# A nanobody on the helical face of an ANTAR domain

The surface covered by the binder was a largely helical patch of an ANTAR domain-containing protein from Nocardia, where aromatic and aliphatic side chains lay among polar and charged ones. The binder was a nanobody (VHH) of 122 residues. All structures and binding outcomes described here were computed from models of the two proteins together, and none was measured.

Target sequence, possibly a single domain of the protein: MSHRFLHRQVPDLVESRASIEQAKGVLIRIYGISADQAFKVLVWLSQESNTRVRDLAEQLMAELPRLPVAQDTTVAAFDHILLTLHERIPH

Starting nanobody: QVQLVESGGGSVQPGESLRLSCQASGRRLIVLAKAWYRQAPGKQRELVARIVSPSSITYGDSAWGRFTISRDNTRNTVYLQMTSLNVEDTAVYYCNGKFIEIGPSVEKGPYWGRGTQVTVSS

The predicted pose of the binder on its target:
């Protein structure tokens, strides 16, 4: 089995951006905004706190498990969407 | 639209204390920063205190050591506790807020209140 340690630089760059995309997804769902608007919010938070967008995004993702869980009705609606996604894909 | 309403101003004697409040009215607001500014007649508006977080507070030179800014995020309210007031503190005090307002578009302030008068006289 070959090991490719020297070719891992691209995954590190992709990993560093993954938290920002995850944080955008959270903002999109919570505030009902677009991906571009979500990024704009993160940039404004970064500017006001003099903190890197990546660091804010990582911290946001770390804080999510500490928040109250969603209402049962919200979870049930989301479950229905997830279970039927394959039926919802347009022509 | 976001509106900021100050309260707690009034007339006091030197050495006394006042507490100013500023409440933001609006829905779907993300609070970036809140501040108090003041303007005496014939003078430039100056920063009194700014709060971004409990660990990120800035005081203007005139307020340092005597005034305390604090906030209540659940009520979208910021406070300015003023102690050891003197005549030079006489001014209109303005609430300032940097908010992100989420509506048909995403907008960012600053937003300003109408001000509350503080008068210190013997």
């Amino acid at each position: 089995m070959s090991h490719r340690f020297l070719h891992r630089q691209v995954p590190d760059l992709v990993e560093s951006r993954a938290s920002i995309e995850q944080a955008k997804g959270v903002l999109i769902r919570i505030y009902g905004i677009s991906a571009d608007q979500a990024f704009k919010v993160l940039v404004w938070l970064s500017q006001e706190s003099n903190t890197r967008v990546r660091d804010l995004a990582e911290q946001l993702m770390a804080e999510l498990p500490r928040l109250p869980v969603a209402q049962d009705t919200t979870v049930a609606a989301f479950d229905h969407i997830l279970l039927t996604l394959h039926e919802r894909i347009p022509h | 639209q976001v509106q900021l309403v100050e309260s707690g101003g009034g007339s006091v004697q030197p050495g006394e204390s006042l507490r100013l409040s500023c409440q933001a009215s609006g829905r779907r607001l993300i609070v970036l920063a809140k501040a108090w500014y003041r303007q005496a007649p014939g003078k430039q508006r100056e920063l009194v205190a700014r709060i971004v977080s409990p660990s990120s507070i800035t005081y203007g030179d005139s307020a340092w050591g005597r005034f305390t800014i604090s906030r209540d995020n659940t009520r979208n309210t910021v406070y300015l506790q003023m102690t050891s007031l003197n005549v030079e503190d006489t001014a209109v005090y303005y609430c300032n807020g940097k908010f992100i307002e989420i509506g048909p578009s995403v907008e960012k302030g600053p937003y300003w209140g109408r001000g509350t008068q503080v008068t210190v006289s013997s």

Residues are numbered sequentially along each chain, without an antibody numbering scheme. Every change was made in the nanobody, and each variant was built from and compared with the best design up to that point, called the working design.

## CDR3 and CDR1 on the helical face

The first variant, F99I with K108R in CDR3, was favored by the calculation. The starting nanobody could not be placed reliably on the target, but now R108 lay against target W44 and hydrogen-bonded to target Q47. Arginine's flat guanidinium group can both cover an aromatic ring and donate hydrogen bonds, which may have suited this spot. I99 made no consistent contact, though an indirect contribution was possible. Both changes entered the working design.

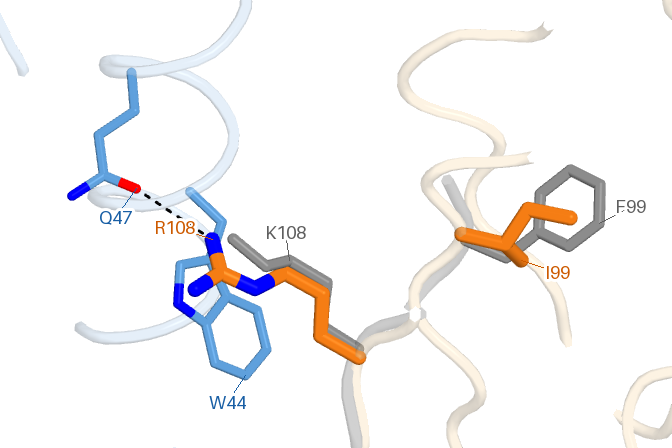
K108R and F99I with target W44 and Q47, showing old side chains in gray, new ones in orange and target residues in blue. Here and below, any dashes link polar atoms that lie close in one sampled model; the discussion ignores those that don't recur across predictions.

Adding L29I in CDR1 with I102L and G109A in CDR3 gave a much better predicted binder. Position 102 rested on target Y31 before and after, while positions 29 and 109 stayed out of regular contact. The differences appeared elsewhere: binder R28 went from leaning on target Y31 to hydrogen-bonding with its backbone, and binder A33 and V52 came against target E48. The loops may have settled into a better fit, but no single change could be credited. All three were kept.

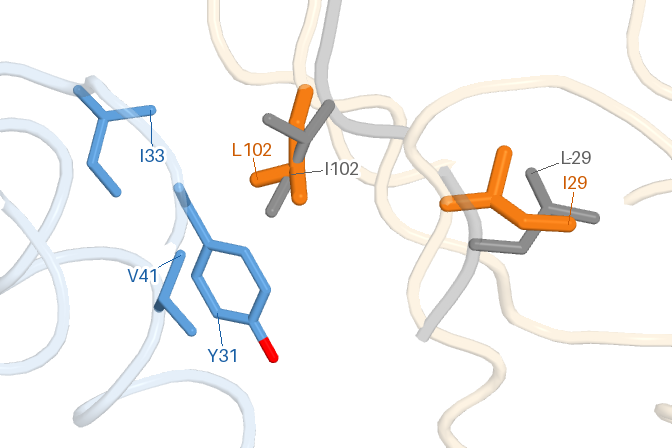
I102L and L29I with target Y31, I33 and V41.

S105L with R108L, both in CDR3, was strongly disfavored. S105 had grazed target Q37 and R108 had engaged target W44 and Q47, but neither leucine kept a lasting contact. The nanobody shifted, losing the backbone hydrogen bonds from binder P104 to target Q37 and from binder V106 to target K40. Displacement of this stretch of loop probably mattered, whichever change caused it.

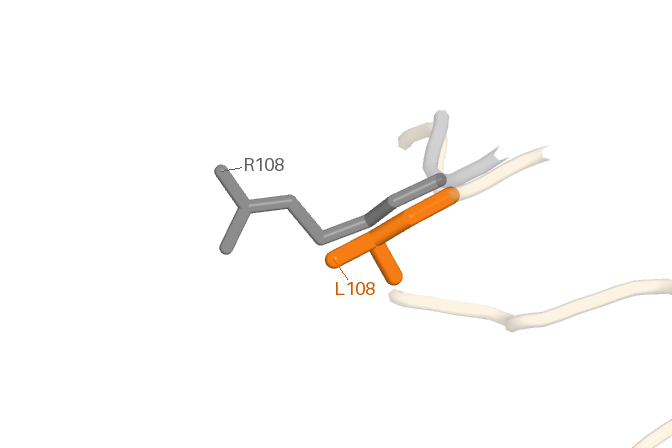
R108L, with the old binder laid onto the new pose and no target residue near enough to draw.

## Side chains facing target Y31 and V41

Combining I30L in CDR1, V52D in CDR2 and I100F in CDR3 produced a far poorer predicted binder, with no dependable placement on the target. Previously I30 had touched target Y31, V52 target E48, and I100 target V41 and W44. Aspartate could have been repelled by E48, or the altered hydrophobic shapes could have fitted badly, but there was no reliable model in which to check.

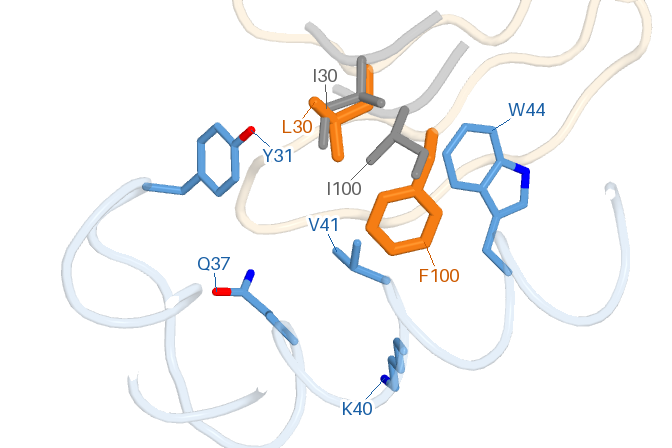
I100F and I30L with target Y31, Q37, K40, V41 and W44.

The calculation also went heavily against A33G in CDR1 combined with L102M and R108H. Without alanine's methyl group, binder position 33 hardly reached target E48. H108 stayed on target W44 but lacked the hydrogen bond to Q47. The flexible M102 extended beyond target Y31 to I33 and V41, yet binder P104 and V106 lost their backbone hydrogen bonds. Wider hydrophobic contact apparently did not compensate for these losses.

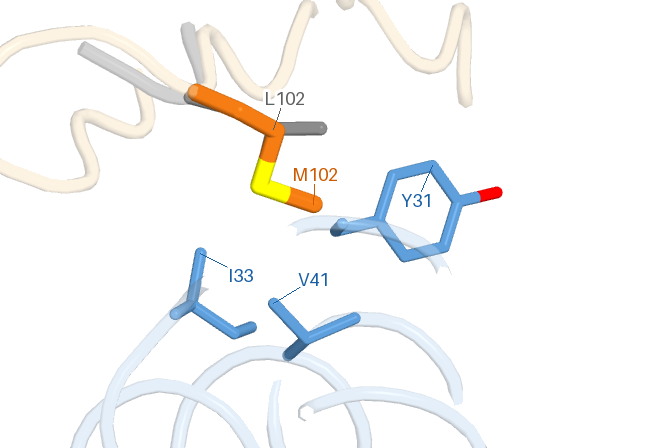
L102M with target Y31, I33 and V41.

I30F paired with I100M was a much poorer predicted binder. The isoleucines had met target Y31 and the V41–W44 pair, respectively, and without them the complex could not be modeled with confidence. Both replacements were hydrophobic, which suggested that shape mattered at one or both sites: isoleucine is compact and branches close to the backbone, unlike phenylalanine or methionine.

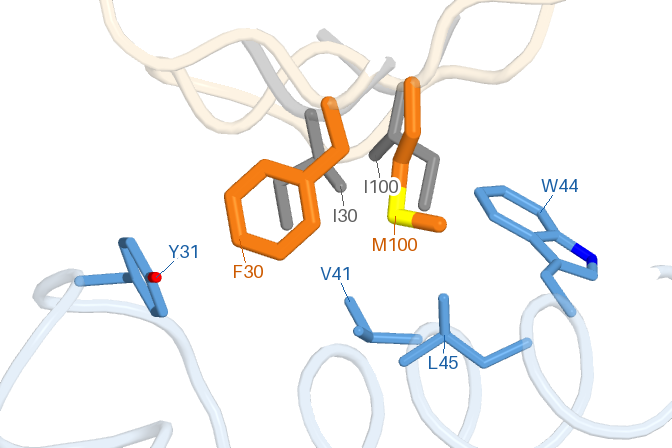
I100M and I30F with target Y31, V41, W44 and L45.

R28N in CDR1 with E107D in CDR3 was disfavored, though less severely. R28 had hydrogen-bonded to the backbone of target Y31, whereas N28 had no regular partner. Position 107 only brushed target W44 with either acid. The likeliest explanation was that asparagine was too short to replace arginine, although E107D was not tested separately.

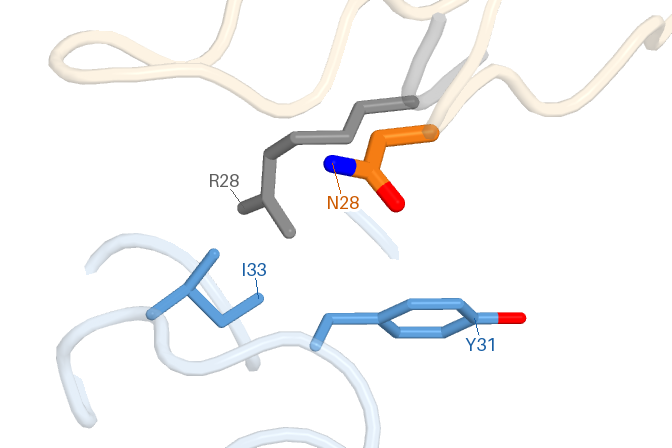
R28N with target Y31 and I33.

A33R with L102A was disfavored by a wide margin. Binder R33 formed a salt bridge with target E48, which alanine had simply rested against, but binder K98 lost its packing there. A102 only skimmed target Y31 and I33, where leucine had sat firmly on Y31. Binder R28 gained contact with that tyrosine, while the P104 and V106 backbone hydrogen bonds disappeared. A new charge pair evidently did not outweigh the disruption.

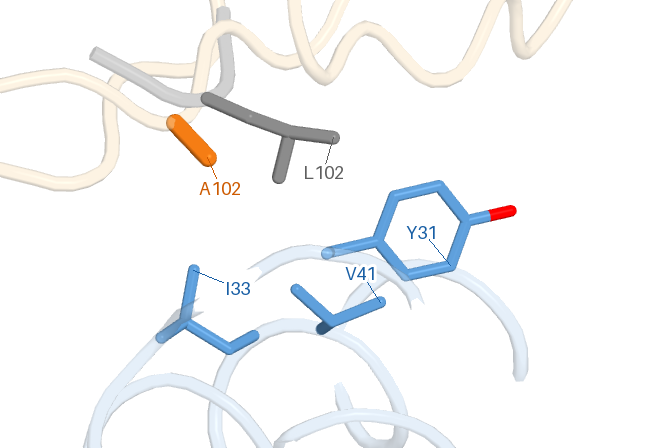
L102A with target Y31, I33 and V41.

The next variant, I30T with S105H, was a far poorer predicted binder and had no trustworthy docked position. Threonine kept the branching of I30 but offered target Y31 a smaller, more polar surface. Histidine put a ring where S105 had lightly touched target Q37. Either could have been responsible, and the working design remained as it was.

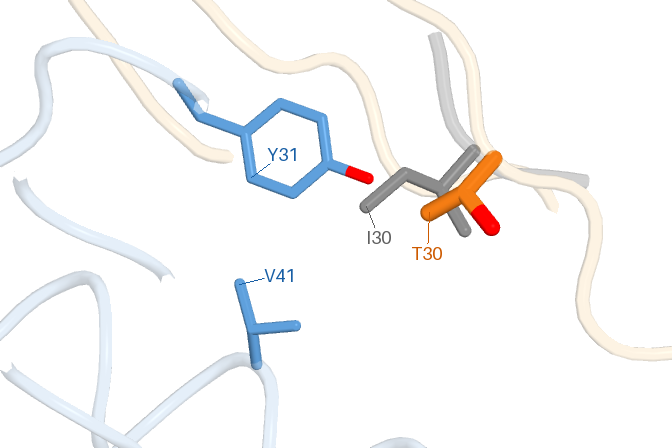
I30T with target Y31 and V41.

## Around target E48

A33S and K34S, neighbors in CDR1, together made a better predicted binder. Binder S33 retained alanine's contact with target E48 and added a hydrogen bond to it. A hydroxyl is a good partner for a carboxylate and takes little extra room, so it plausibly helped. Position 34 had no stable contact as lysine or serine, and its share was unknown. Binder L32 also gained contact with target W44. Both serines were carried forward.

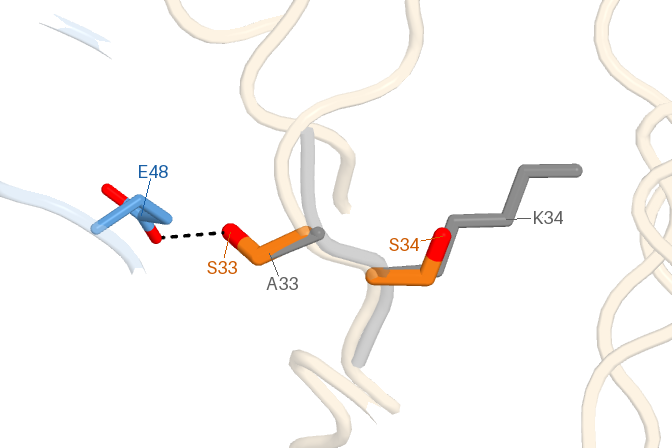
A33S and K34S with target E48.

## Along target W44

V106S with R108G was strongly disfavored by the calculation. V106 had nestled among target I33, Q37 and W44 while its backbone bonded to K40, but serine made only glancing contact with Q37, K40 and W44. Glycine scarcely touched W44 and gave up the hydrogen bond to Q47. Binder I30, K98 and L102 picked up contacts with target V41, W44 and I33, respectively, but these seemingly could not replace what the two larger side chains had covered.

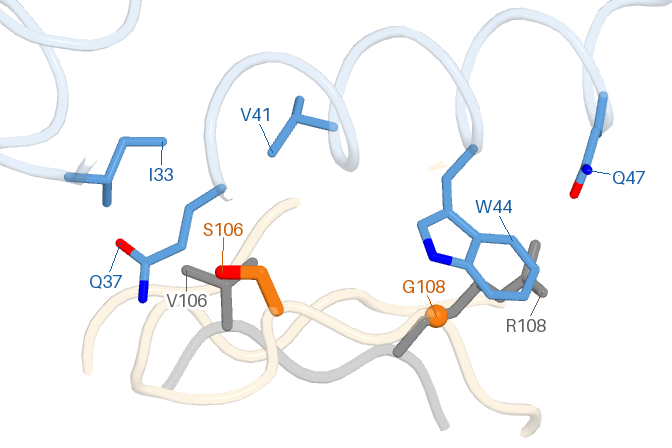
V106S and R108G with target I33, Q37, V41, W44 and Q47.

L32I in CDR1 with R108L left the prediction essentially unchanged. Like leucine, I32 lay against target W44, L45 and E48. L108 kept contact with target W44 without bonding to Q47, so that hydrogen bond appeared dispensable here. The earlier setback with R108L may therefore have owed more to S105L, although the surrounding sequence also differed. Neither change was adopted.

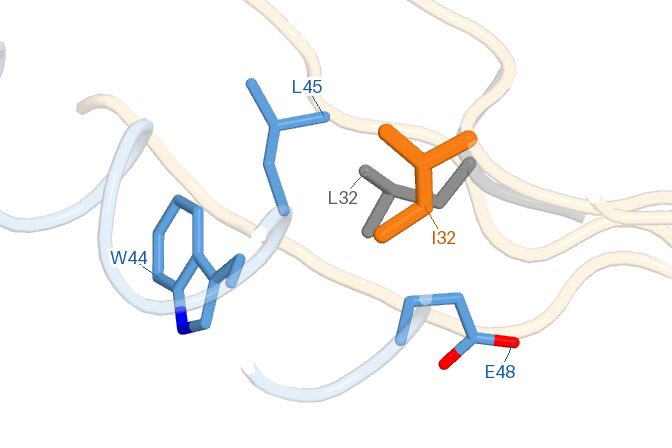
L32I with target W44, L45 and E48.

Pairing L32F with P104Y in CDR3 gave a much poorer predicted binder whose position on the target was uncertain. Phenylalanine may have been too broad for the place L32 had occupied by target W44, L45 and E48. Alternatively, removing proline may have loosened the loop where its backbone had bonded to target Q37.

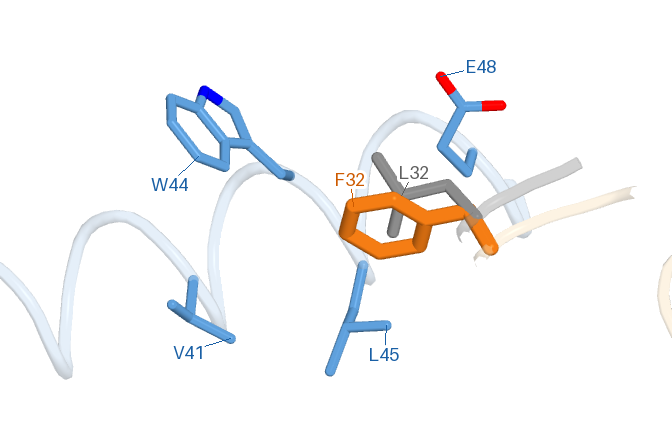
L32F with target V41, W44, L45 and E48.

L32R with R108Y was also heavily disfavored, and no convincing complex emerged. In principle arginine could have paired with target E48, but it also brought a charge to the hydrophobic W44 and L45 that leucine had covered. Tyrosine replaced the flexible R108 with a rigid ring at target W44 and Q47. The two effects could not be separated.

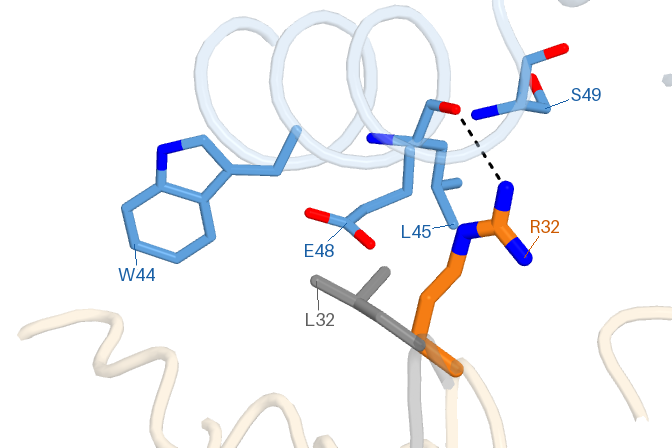
L32R with target W44, L45, E48 and S49.

I30W and V106Y yielded a far poorer predicted binder, again without a reliable orientation. Large aromatic groups replaced I30, which had met target Y31, and V106, which had fitted against target I33, Q37 and W44 and bonded to K40 through its backbone. Crowding at either site was a reasonable guess.

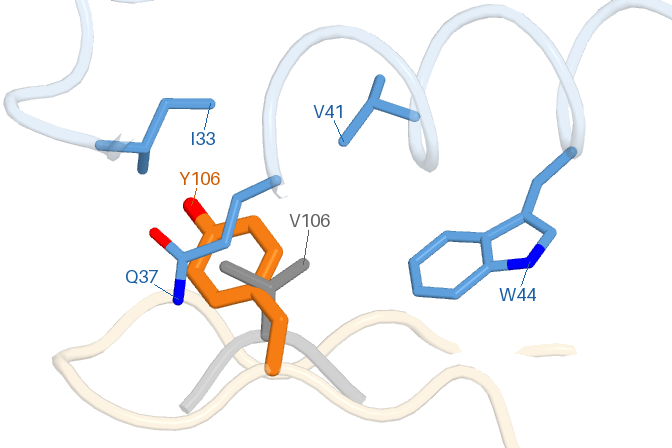
V106Y with target I33, Q37, V41 and W44.

The calculation strongly disfavored L32Y with I100L. L100 preserved the contacts with target V41 and W44. Y32 kept target W44 and E48, exchanged L45 for S49, and hydrogen-bonded to the E48 backbone, while binder I30 gained contact with W44. However, binder S33 and V52 both came away from E48, taking the serine's hydrogen bond with them. The tyrosine may have made its own contacts at its neighbors' expense.

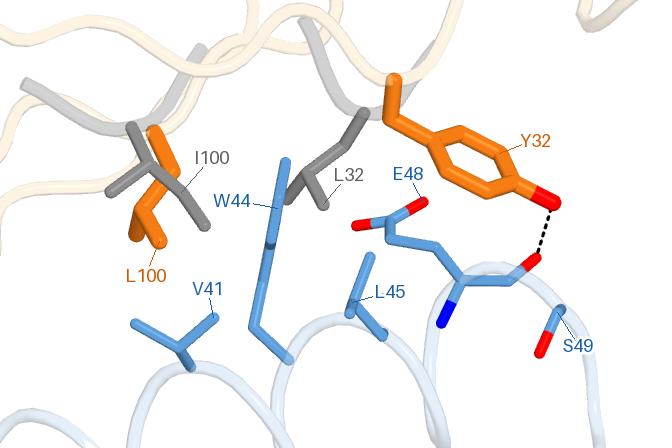
L32Y and I100L with target V41, W44, L45, E48 and S49.

R28W with L102F was a much poorer predicted binder, and it docked differently. R28 and L102 had both engaged target Y31. In the new arrangement, W28 lay against target W44 and Q47, and F102 against target V41 and W44. The rings found hydrophobic partners, but apparently at the price of a better overall fit.

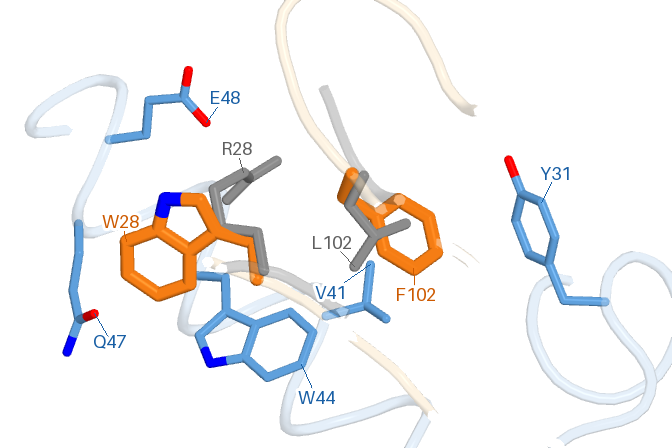
L102F and R28W with target Y31, V41, W44, Q47 and E48, the old binder being laid onto the new pose.

I100Y with V106I was disfavored by a large margin and left the binding geometry unresolved. Both original residues had touched target W44, with I100 also meeting V41 and V106 meeting I33, Q37 and K40. Tyrosine was the more drastic enlargement, but even the extra carbon of isoleucine could not be cleared of blame.

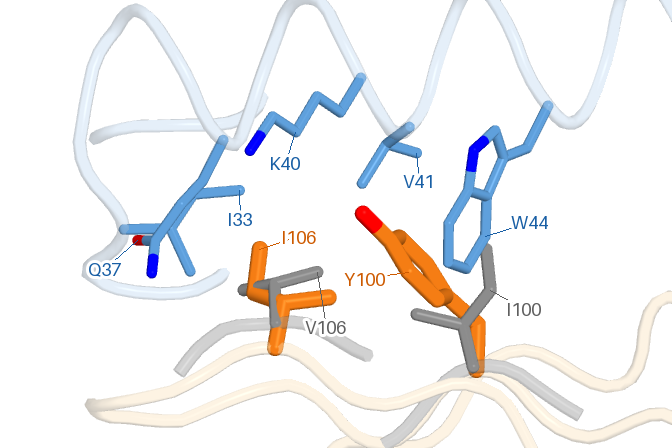
V106I and I100Y with target I33, Q37, K40, V41 and W44.

## The complete interface

The best design was the one reached with A33S and K34S, which also carried L29I, F99I, I102L, K108R and G109A. It was a far better predicted binder than the starting nanobody, although its modeled interface was only moderately certain.

Final nanobody: QVQLVESGGGSVQPGESLRLSCQASGRRIIVLSSAWYRQAPGKQRELVARIVSPSSITYGDSAWGRFTISRDNTRNTVYLQMTSLNVEDTAVYYCNGKIIELGPSVERAPYWGRGTQVTVSS

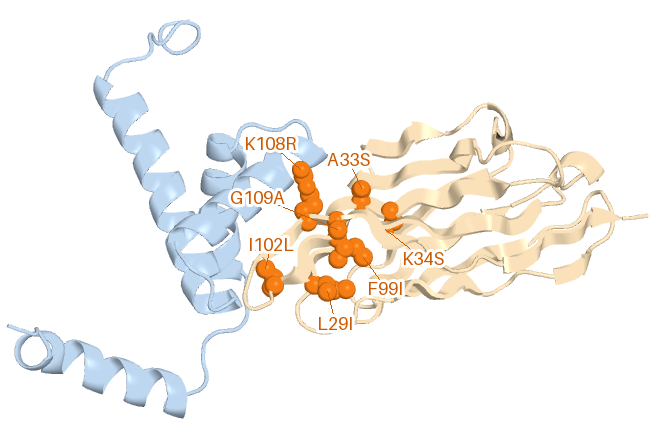
The whole final complex, with the target in pale blue, the binder in pale orange and side chains that differ from the start as orange spheres.

The predictions favored medium-sized aliphatic side chains over the target's hydrophobic patch. Binder L32, I100 and V106 surrounded target W44 and reached L45, V41 and I33, respectively, while binder I30 and L102 rested on target Y31. R108 also covered W44 and bonded to target Q47, though leucine there was tolerated alongside isoleucine at position 32.

Polar contacts completed the modeled site. The long binder R28 reached the backbone of target Y31, and the backbone at P104 and V106 bonded to target Q37 and K40. Target E48 was met by the small hydroxyl-bearing S33, the nonpolar V52 and a salt bridge from binder K98.

Because changes always came in groups, the preferences at individual positions remained inferences. Taken together, the predictions argued against aromatic rings at binder positions 30, 32, 100, 102 and 106, against small or polar replacements for those aliphatic residues, and against any new contact gained by displacing the CDR3 backbone or the side chains around target E48.